# Fitting a minibinder to arsenate reductase

A cysteine sits on the last helix of this arsenate reductase from Alphaproteobacteria, about a turn beyond a small alanine and serine. Our 70-residue minibinder starts with two helices laid against that surface, the second reaching across to a patch of glutamate and glutamine. All structures and binding effects here come from computation, not experiment.

Target sequence: MTIYGIKNCDTVRKALKWAEEQGIAHEFHDFRKKPVSENRVKRWDEAVGRNKLVNKRGTTYRKLDEDSRAALEAGEPYTMLRDEPTLMKRPIFELSDTIIVGFTASEQCEILGKLK

Starting binder: SMSSMSIATLKQMLRMVRRMKRELREKGQRILKRLGDSEEGERRMEKILKPIAVLTKIERAIERRIRRLQ

Co-folded model of the target and the binder:
């Protein structure tokens, strides 16, 4: 399992601690330090949908001009998301062929069910 | 304490802990399927995740003890 996010994010730190406590084999990818490819972002978008993937409540999204916001909502925003990863929700969990975004109890139960 | 238990007893405990974990995970999957990410669903799933975490710590401790006795 690969966990994507930003190392200094509280929710990402909680997810990493949780994975260790659960004995889940995992790797961490800080996508602010090592950008993910456009193809990977496209895979995430296709798997979970744009509404789940894009962090519309964040400061980064709210500071976008109208053209950039429209591109995120209507276009193929994968270069934008690659180049400004704080536009994405975190953590993102990548398991084989499954993408899970967020870290509520429902995501935790979903992850545990997929790792059986 | 596990330090005085036989390997046979430890293996029986390990099977029991693994069964309990499996049953809780299955309960979590049923809640997720019925209630999804609703407020009630989240609350119920939180209540089962805590025992799963405790059972995982116990499972790892039993596994470590068995390795030391082999």
């Amino acid at each position: 399992m690969t966990i994507y996010g930003i190392k200094n994010c509280d929710t990402v730190r909680k997810a990493l601690k949780w994975a260790e406590e659960q004995g889940i084999a995992h790797e961490f990818h800080d996508f602010r330090k090592k950008p993910v490819s456009e193809n990977r972002v496209k895979r995430w978008d296709e798997a979970v949908g744009r509404n789940k993937l894009v962090n519309k409540r964040g400061t980064t999204y709210r500071k976008l001009d109208e053209d950039s916001r429209a591109a995120l909502e209507a276009g193929e925003p994968y270069t934008m998301l690659r180049d400004e990863p704080t536009l994405m929700k975190r953590p993102i969990f990548e398991l084989s062929d499954t993408i899970i975004v967020g870290f509520t109890a429902s995501e935790q139960c979903e992850i545990l069910g997929k790792l059986k | 304490s596990m330090s005085s238990m036989s390997i046979a007893t430890l293996k029986q405990m390990l099977r029991m802990v693994r069964r309990m974990k499996r049953e809780l995970r299955e309960k979590g999957q049923r809640i997720l399927k019925r209630l999804g990410d609703s407020e009630e669903g989240e609350r119920r799933m939180e209540k089962i995740l805590k025992p799963i975490a405790v059972l995982t710590k116990i499972e790892r401790a039993i596994e470590r003890r068995i390795r030391r006795l082999q």

Each round mutates the incumbent, meaning the best binder so far.

## Round 1: Glu42Asn/Ala53Thr

On binder helix 2, Glu42 hydrogen-bonds to the target's Thr104–Ser106 stretch, while Ala53 only grazes target Gln22. For this pair, the model expects binding to rise, and both mutations carry forward.

Asn42 keeps the bonds to target Thr104 and the backbone of Ala105 and Ser106, while binder Asp37 picks up the Ser106 side chain. Thr53 adds a hydrogen bond to target Gln22. Either mutation could be responsible.

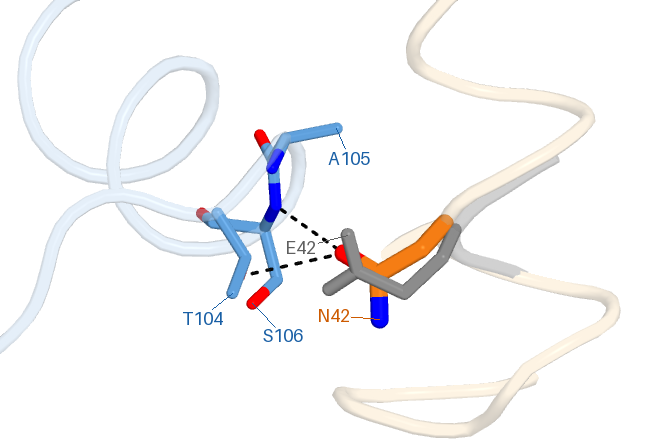
Glu42Asn, with the old side chain gray, the new one orange, and target Thr104, Ala105 and Ser106 blue. These views use one predicted model apiece and draw its polar contacts as dashes; the discussion ignores those that don't recur across predictions.

## Round 2: Asp37Leu/Met45His

Asp37, in the binder's loop, hydrogen-bonds to target Thr104 and Ser106; Met45, on helix 2, rests against target Ala105, Ser106 and Cys109. According to the prediction, this variant binds far worse than the incumbent.

No reliable bound arrangement emerges. Leucine cannot make aspartate's hydrogen bonds, and histidine is stiffer and more polar than methionine, so both may hurt.

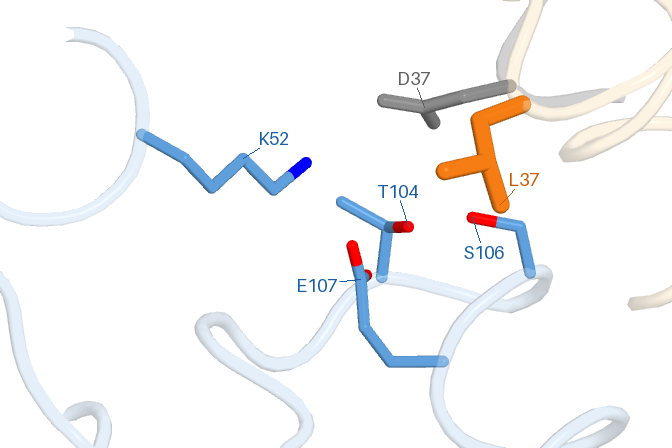
Asp37Leu overlaid on the incumbent's pose, near target Thr104, Ser106 and Glu107.

## Round 3: Arg25Val/Asn42Thr

Arg25, on helix 1, brushes target Leu112, and Asn42 bonds to the start of the target's last helix. It would seem that these mutations leave predicted affinity much lower.

Val25 settles against that leucine, but Thr42 loses the hydrogen bonds. Its short, branched side chain probably cannot reach asparagine's partners.

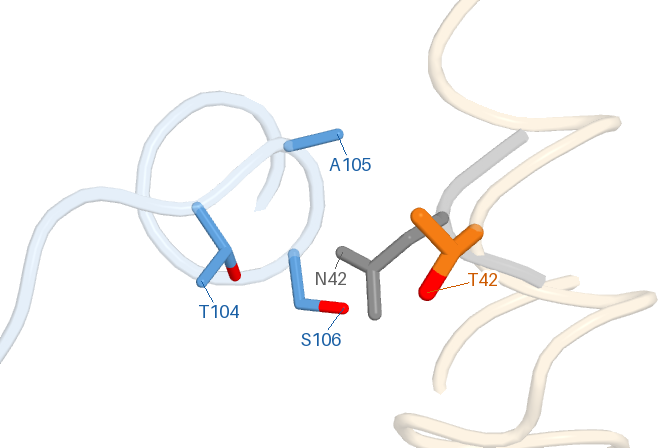
Asn42Thr beside target Thr104, Ala105 and Ser106.

## Round 4: Asp37Asn/Leu49Gln

Asp37 bonds to target Thr104 and Ser106 but lies near the like-charged Glu107. Leu49, on helix 2, covers target Ala105, Gln108 and Cys109. Here the model expects binding to fall sharply.

The binder cannot be placed with confidence. Asparagine is a mild replacement for aspartate, so I suspect the polar glutamine in a hydrophobic seat.

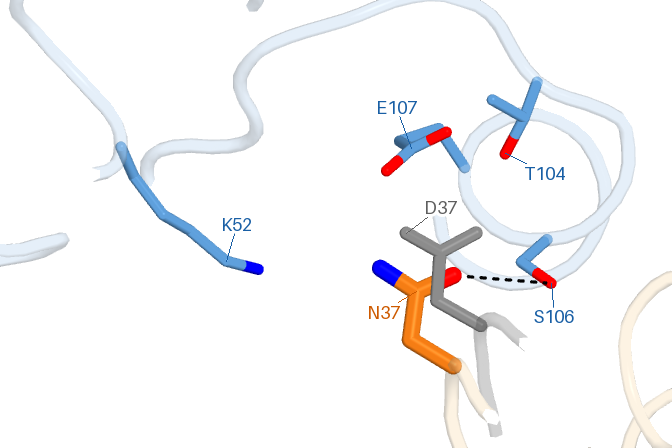
Asp37Asn with target Lys52, Thr104, Ser106 and Glu107.

## Round 5: Gln29His/Leu49Lys

Gln29 reaches from helix 1 to hydrogen-bond with the backbone of target Cys109, a residue that binder Leu49 also touches. The prediction has this variant binding far worse than the incumbent.

There is no trustworthy complex to inspect. Burying lysine's charge is probably costly, and histidine may miss the backbone bond.

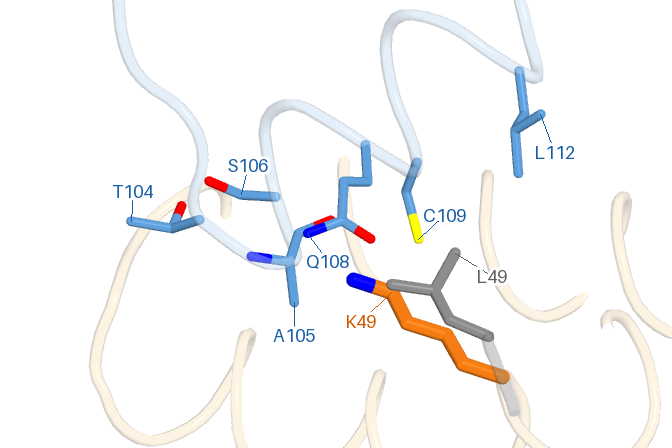
Leu49Lys superimposed on the incumbent's pose, facing target Ala105, Gln108 and Cys109.

## Round 6: Gly36Ala/Met45Thr

The loop's Gly36 skims target Ser106, which binder Met45 contacts more fully. It would seem that this pair leaves modelled affinity far lower.

Thr45 still touches target Ala105 and Cys109, but neither new residue holds Ser106, and binder Asp37 loses its bond there. Threonine may be too short, or replacing the flexible glycine may shift the loop.

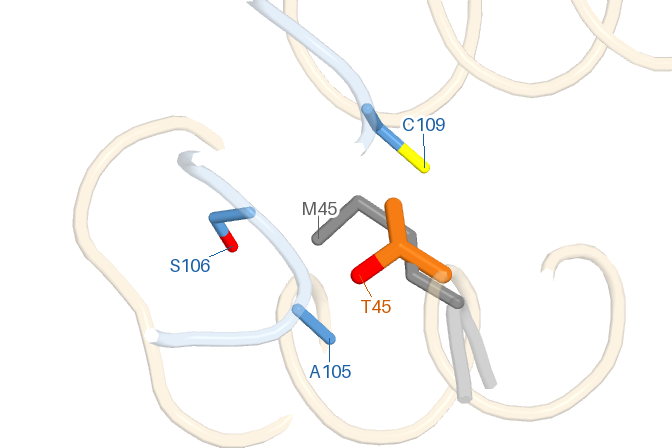
Met45Thr against target Ala105, Ser106 and Cys109.

## Round 7: Gln29Thr/Met45Phe

Both original residues meet target Cys109, Gln29 by a backbone hydrogen bond and Met45 by packing. For these mutations, the model expects binding to fall.

Phe45 keeps methionine's partners, but Thr29 loses the backbone bond, and binder Asn42 loses its bonds to target Thr104 and Ala105. The ring may push its neighbours out of position.

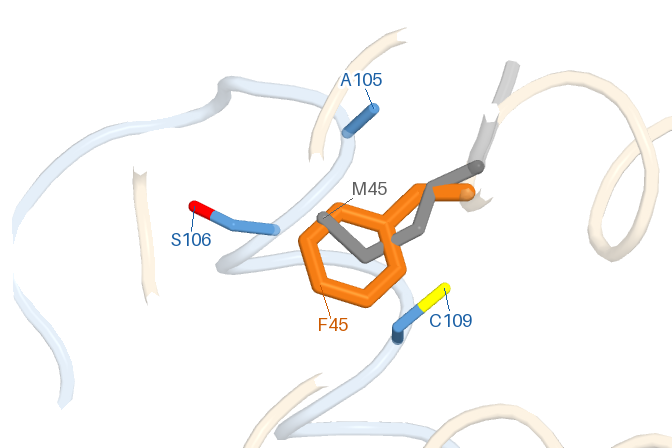
Met45Phe beside target Ala105, Ser106 and Cys109.

## Round 8: Gly28Tyr/Asn42Tyr

Gly28, on helix 1, lies just within reach of target Cys109; Asn42 bonds to target Thr104 and the adjoining backbone. According to the prediction, the double tyrosine binds much worse than the incumbent.

No convincing docking appears, plausibly because one or both positions lack room for so large a side chain.

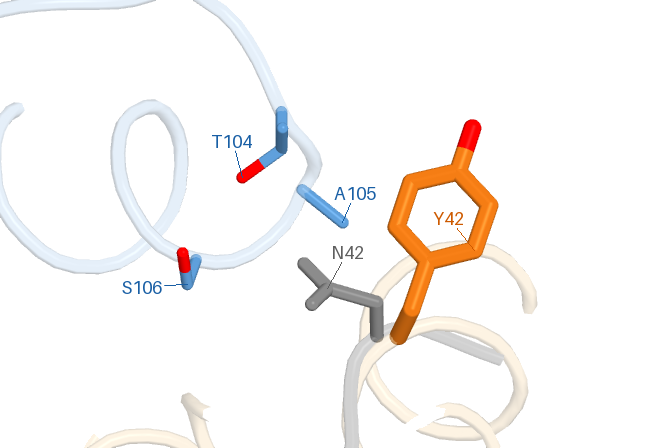
Asn42Tyr laid over the incumbent's pose, with target Thr104, Ala105 and Ser106.

## Round 9: Met45His/Leu49Ala

Met45 and Leu49, a helical turn apart, together cover target Ala105 and Cys109. Replacing both would seem to leave computed affinity far lower.

The model finds no dependable fit. A polar ring and a lone methyl group probably cannot replace that continuous hydrophobic ridge.

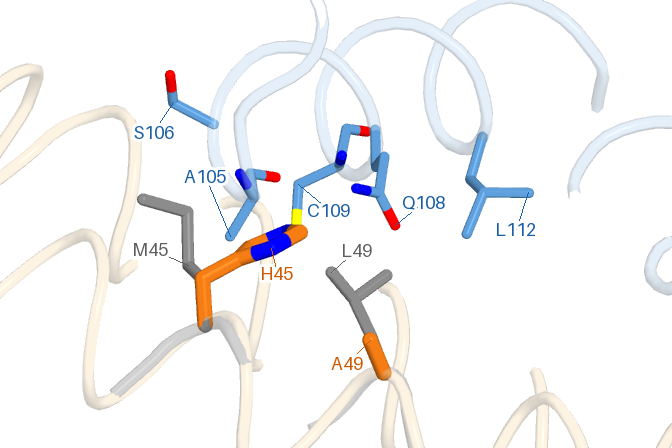
Met45His/Leu49Ala on the incumbent's pose, opposite target Ala105, Ser106, Gln108 and Cys109.

## Round 10: Gln29Met/Thr56Lys

Gln29 bonds to the backbone of target Cys109, and Thr56, farther along helix 2, leans on target Gln22. For this pair, the model expects binding to drop steeply.

The bound geometry is uncertain. Methionine lacks glutamine's hydrogen-bond donor, and lysine may be too long for its slot.

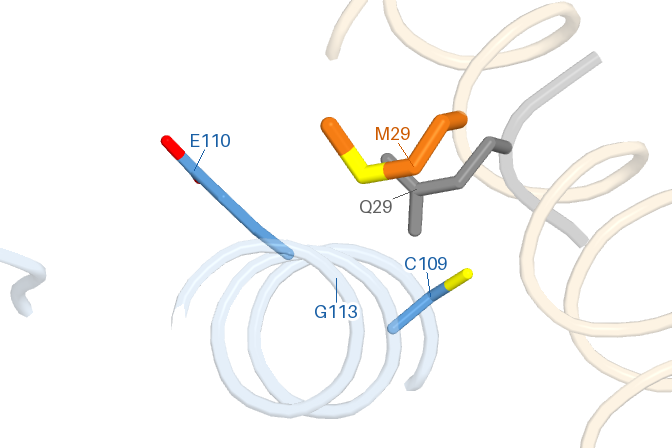
Gln29Met near target Cys109, Glu110 and Gly113.

## Round 11: Glu46Ala/Thr56Ser

On helix 2, Glu46 makes only glancing contact with target Ala105, while Thr56 sits against target Gln22. According to the prediction, this variant binds better than the incumbent, which it replaces.

Ser56 keeps the packing and adds a hydrogen bond to target Gln22, and binder Thr53 and Lys57 now lie against target Glu21. Ala46 remains peripheral. Trimming either side chain may let the helix sit closer.

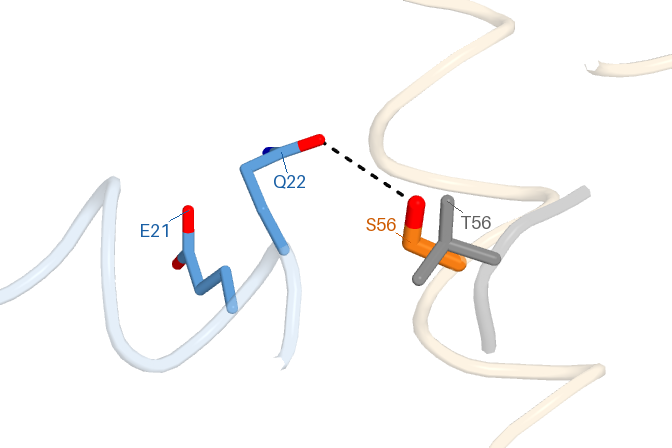
Thr56Ser beside target Glu21 and Gln22.

## Round 12: Glu26Asp/Met45Gln

Glu26, on helix 1, has no consistent partner on the target, whereas Met45 spans target Ala105, Ser106 and Cys109. It would seem that these mutations leave predicted affinity much lower.

Asp26 stays out of the interface, and Gln45 loses target Ser106. Glutamine is about methionine's size, so its polarity is the likelier problem, though aspartate could also weaken the helix.

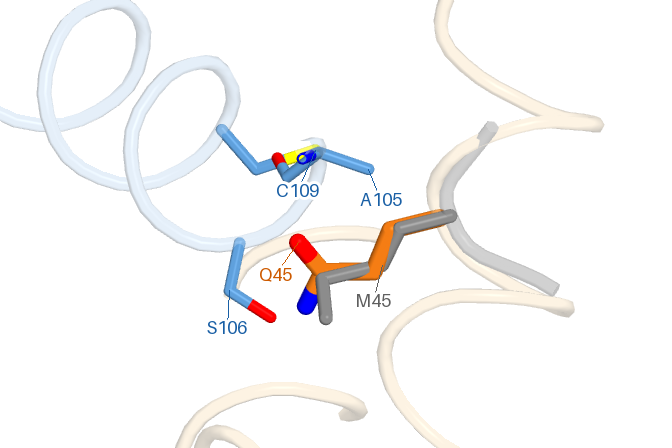
Met45Gln with target Ala105, Ser106 and Cys109.

## Round 13: Ile52Tyr/Arg60Met

On helix 2, Ile52 touches target Leu112, and Arg60 hydrogen-bonds to the backbone of target Glu20 and Glu21. The model expects binding to rise, making this the new incumbent.

Tyr52 keeps the leucine contact, and Met60 trades the hydrogen bonds for packing along target Glu21, Gln22 and Gly23. Broader surface contact may explain the gain, but the credit cannot be divided.

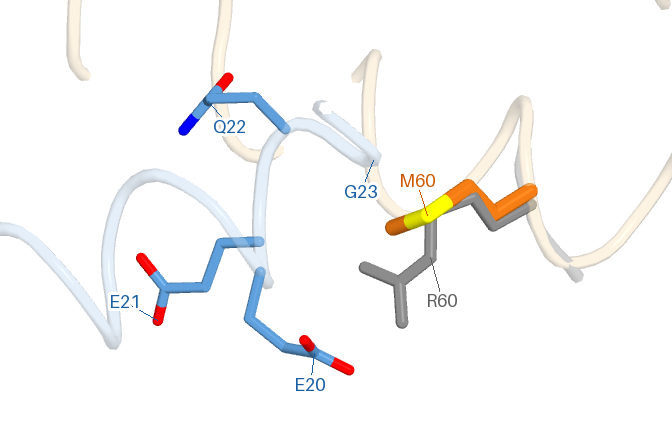
Arg60Met alongside target Glu20, Glu21, Gln22 and Gly23.

## Round 14: Asp37Gln/Asn42His

Asp37 bonds to target Ser106 near Glu107, and Asn42 holds target Thr104 and the neighbouring backbone. According to the prediction, this variant binds about as well as the incumbent, which stays.

Gln37 replaces the like-charge pairing with a hydrogen bond to target Glu107. His42 bonds to target Thr104 and Ser106 but gives up the backbone. Gains and losses may cancel.

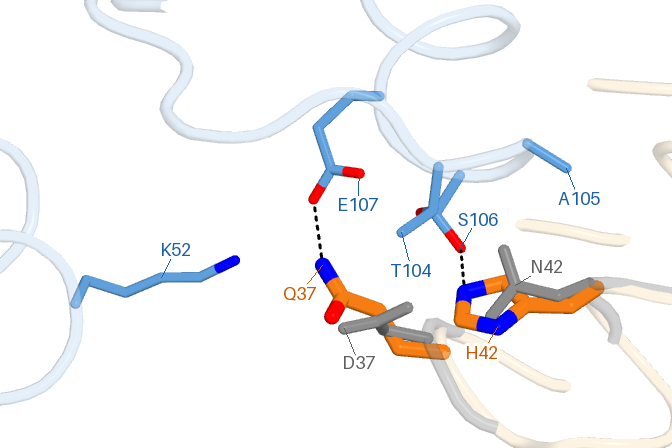
Asp37Gln/Asn42His around target Thr104, Ala105, Ser106 and Glu107.

## Round 15: Arg25Glu/Ser56Leu

Arg25 now lies along target Leu112 and Lys116, while Ser56 bonds to target Gln22. This pair would seem to leave modelled affinity far lower.

No well-defined complex results. Glutamate might have suited the nearby lysine, so I lean toward blaming leucine's bulk and missing hydroxyl.

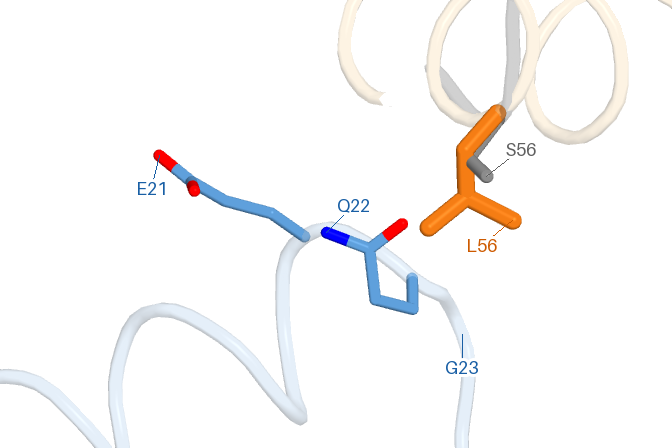
Ser56Leu placed on the incumbent's pose, by target Glu21, Gln22 and Gly23.

## Round 16: Met45Gln/Met60Arg

Met45 covers the patch around target Cys109, and Met60 covers target Glu21 through Gly23. For this combination, the model expects binding to fall.

Gln45 again misses target Ser106, as does binder Asp37, and Arg60 exchanges packing for a backbone bond to target Glu20. This fits a preference for nonpolar contact, without showing which position matters more.

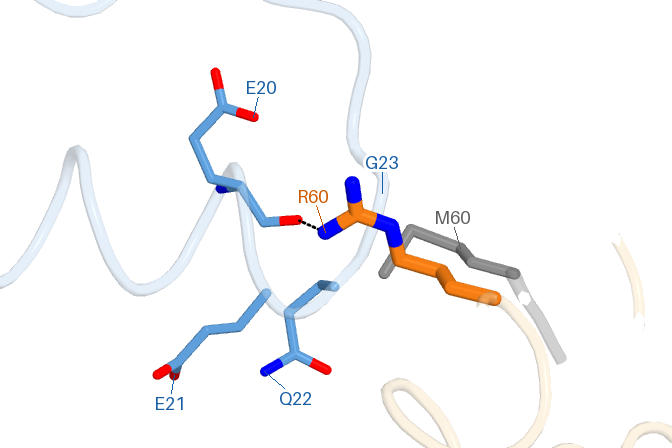
Met60Arg next to target Glu20, Glu21, Gln22 and Gly23.

## Round 17: Arg25His/Glu39Pro

Arg25 contacts target Leu112 and Lys116; Glu39, early in helix 2, makes no lasting target contact. According to the prediction, the variant binds far worse than the incumbent.

His25 leaves the lysine but bonds to the backbone of target Gly113. Binder Leu49 slips off target Cys109, and binder Asp37 loses its bond to target Ser106. Proline may reposition the helix, though these mixed changes hardly explain so large a drop.

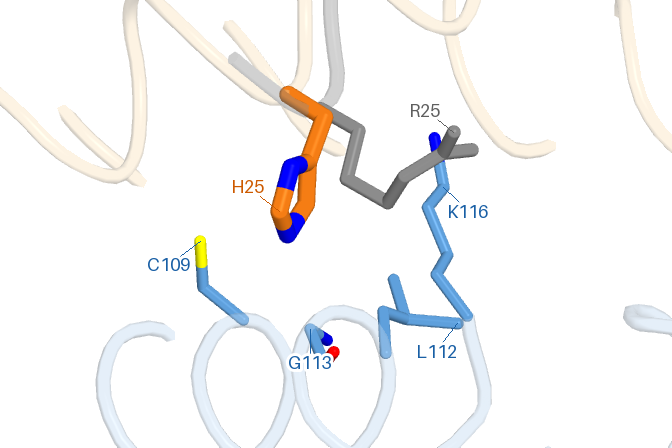
Arg25His among target Cys109, Leu112, Gly113 and Lys116.

## The resulting design

The best design comes from round 13 and carries Glu42Asn/Glu46Ala/Ile52Tyr/Ala53Thr/Thr56Ser/Arg60Met. It is predicted to bind far better than the start, with a confidently modelled interface.

Final binder: SMSSMSIATLKQMLRMVRRMKRELREKGQRILKRLGDSEEGNRRMAKILKPYTVLSKIEMAIERRIRRLQ

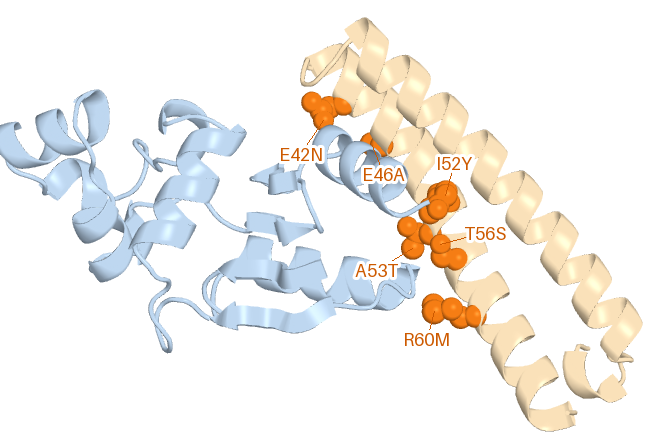
The final complex, with the target pale blue, the binder pale orange and the mutated side chains as orange spheres.

## What this target wants

The predictions favor a hydrophobic centre, with binder Leu32, Met45 and Leu49 surrounding target Cys109. Every variant that replaces Met45 or Leu49 fares worse, although each carries a second mutation.

Around that centre, they favor hydrogen bonds: binder Gln29 to the backbone of target Cys109, and binder Asp37 and Asn42 to target Thr104–Ser106, where glutamine and histidine together do about equally well. Binder Arg25 and Tyr52 cover target Leu112.

At the target's Glu21–Gly23 patch, the favored binder offers small hydroxyl side chains at 53 and 56, a salt bridge from Lys57 and a flexible methionine at 60.

On this paired evidence, avoid polar or charged residues at binder positions 45 and 49, threonine or tyrosine at 42, long side chains at 56, and giving up the glutamine at 29.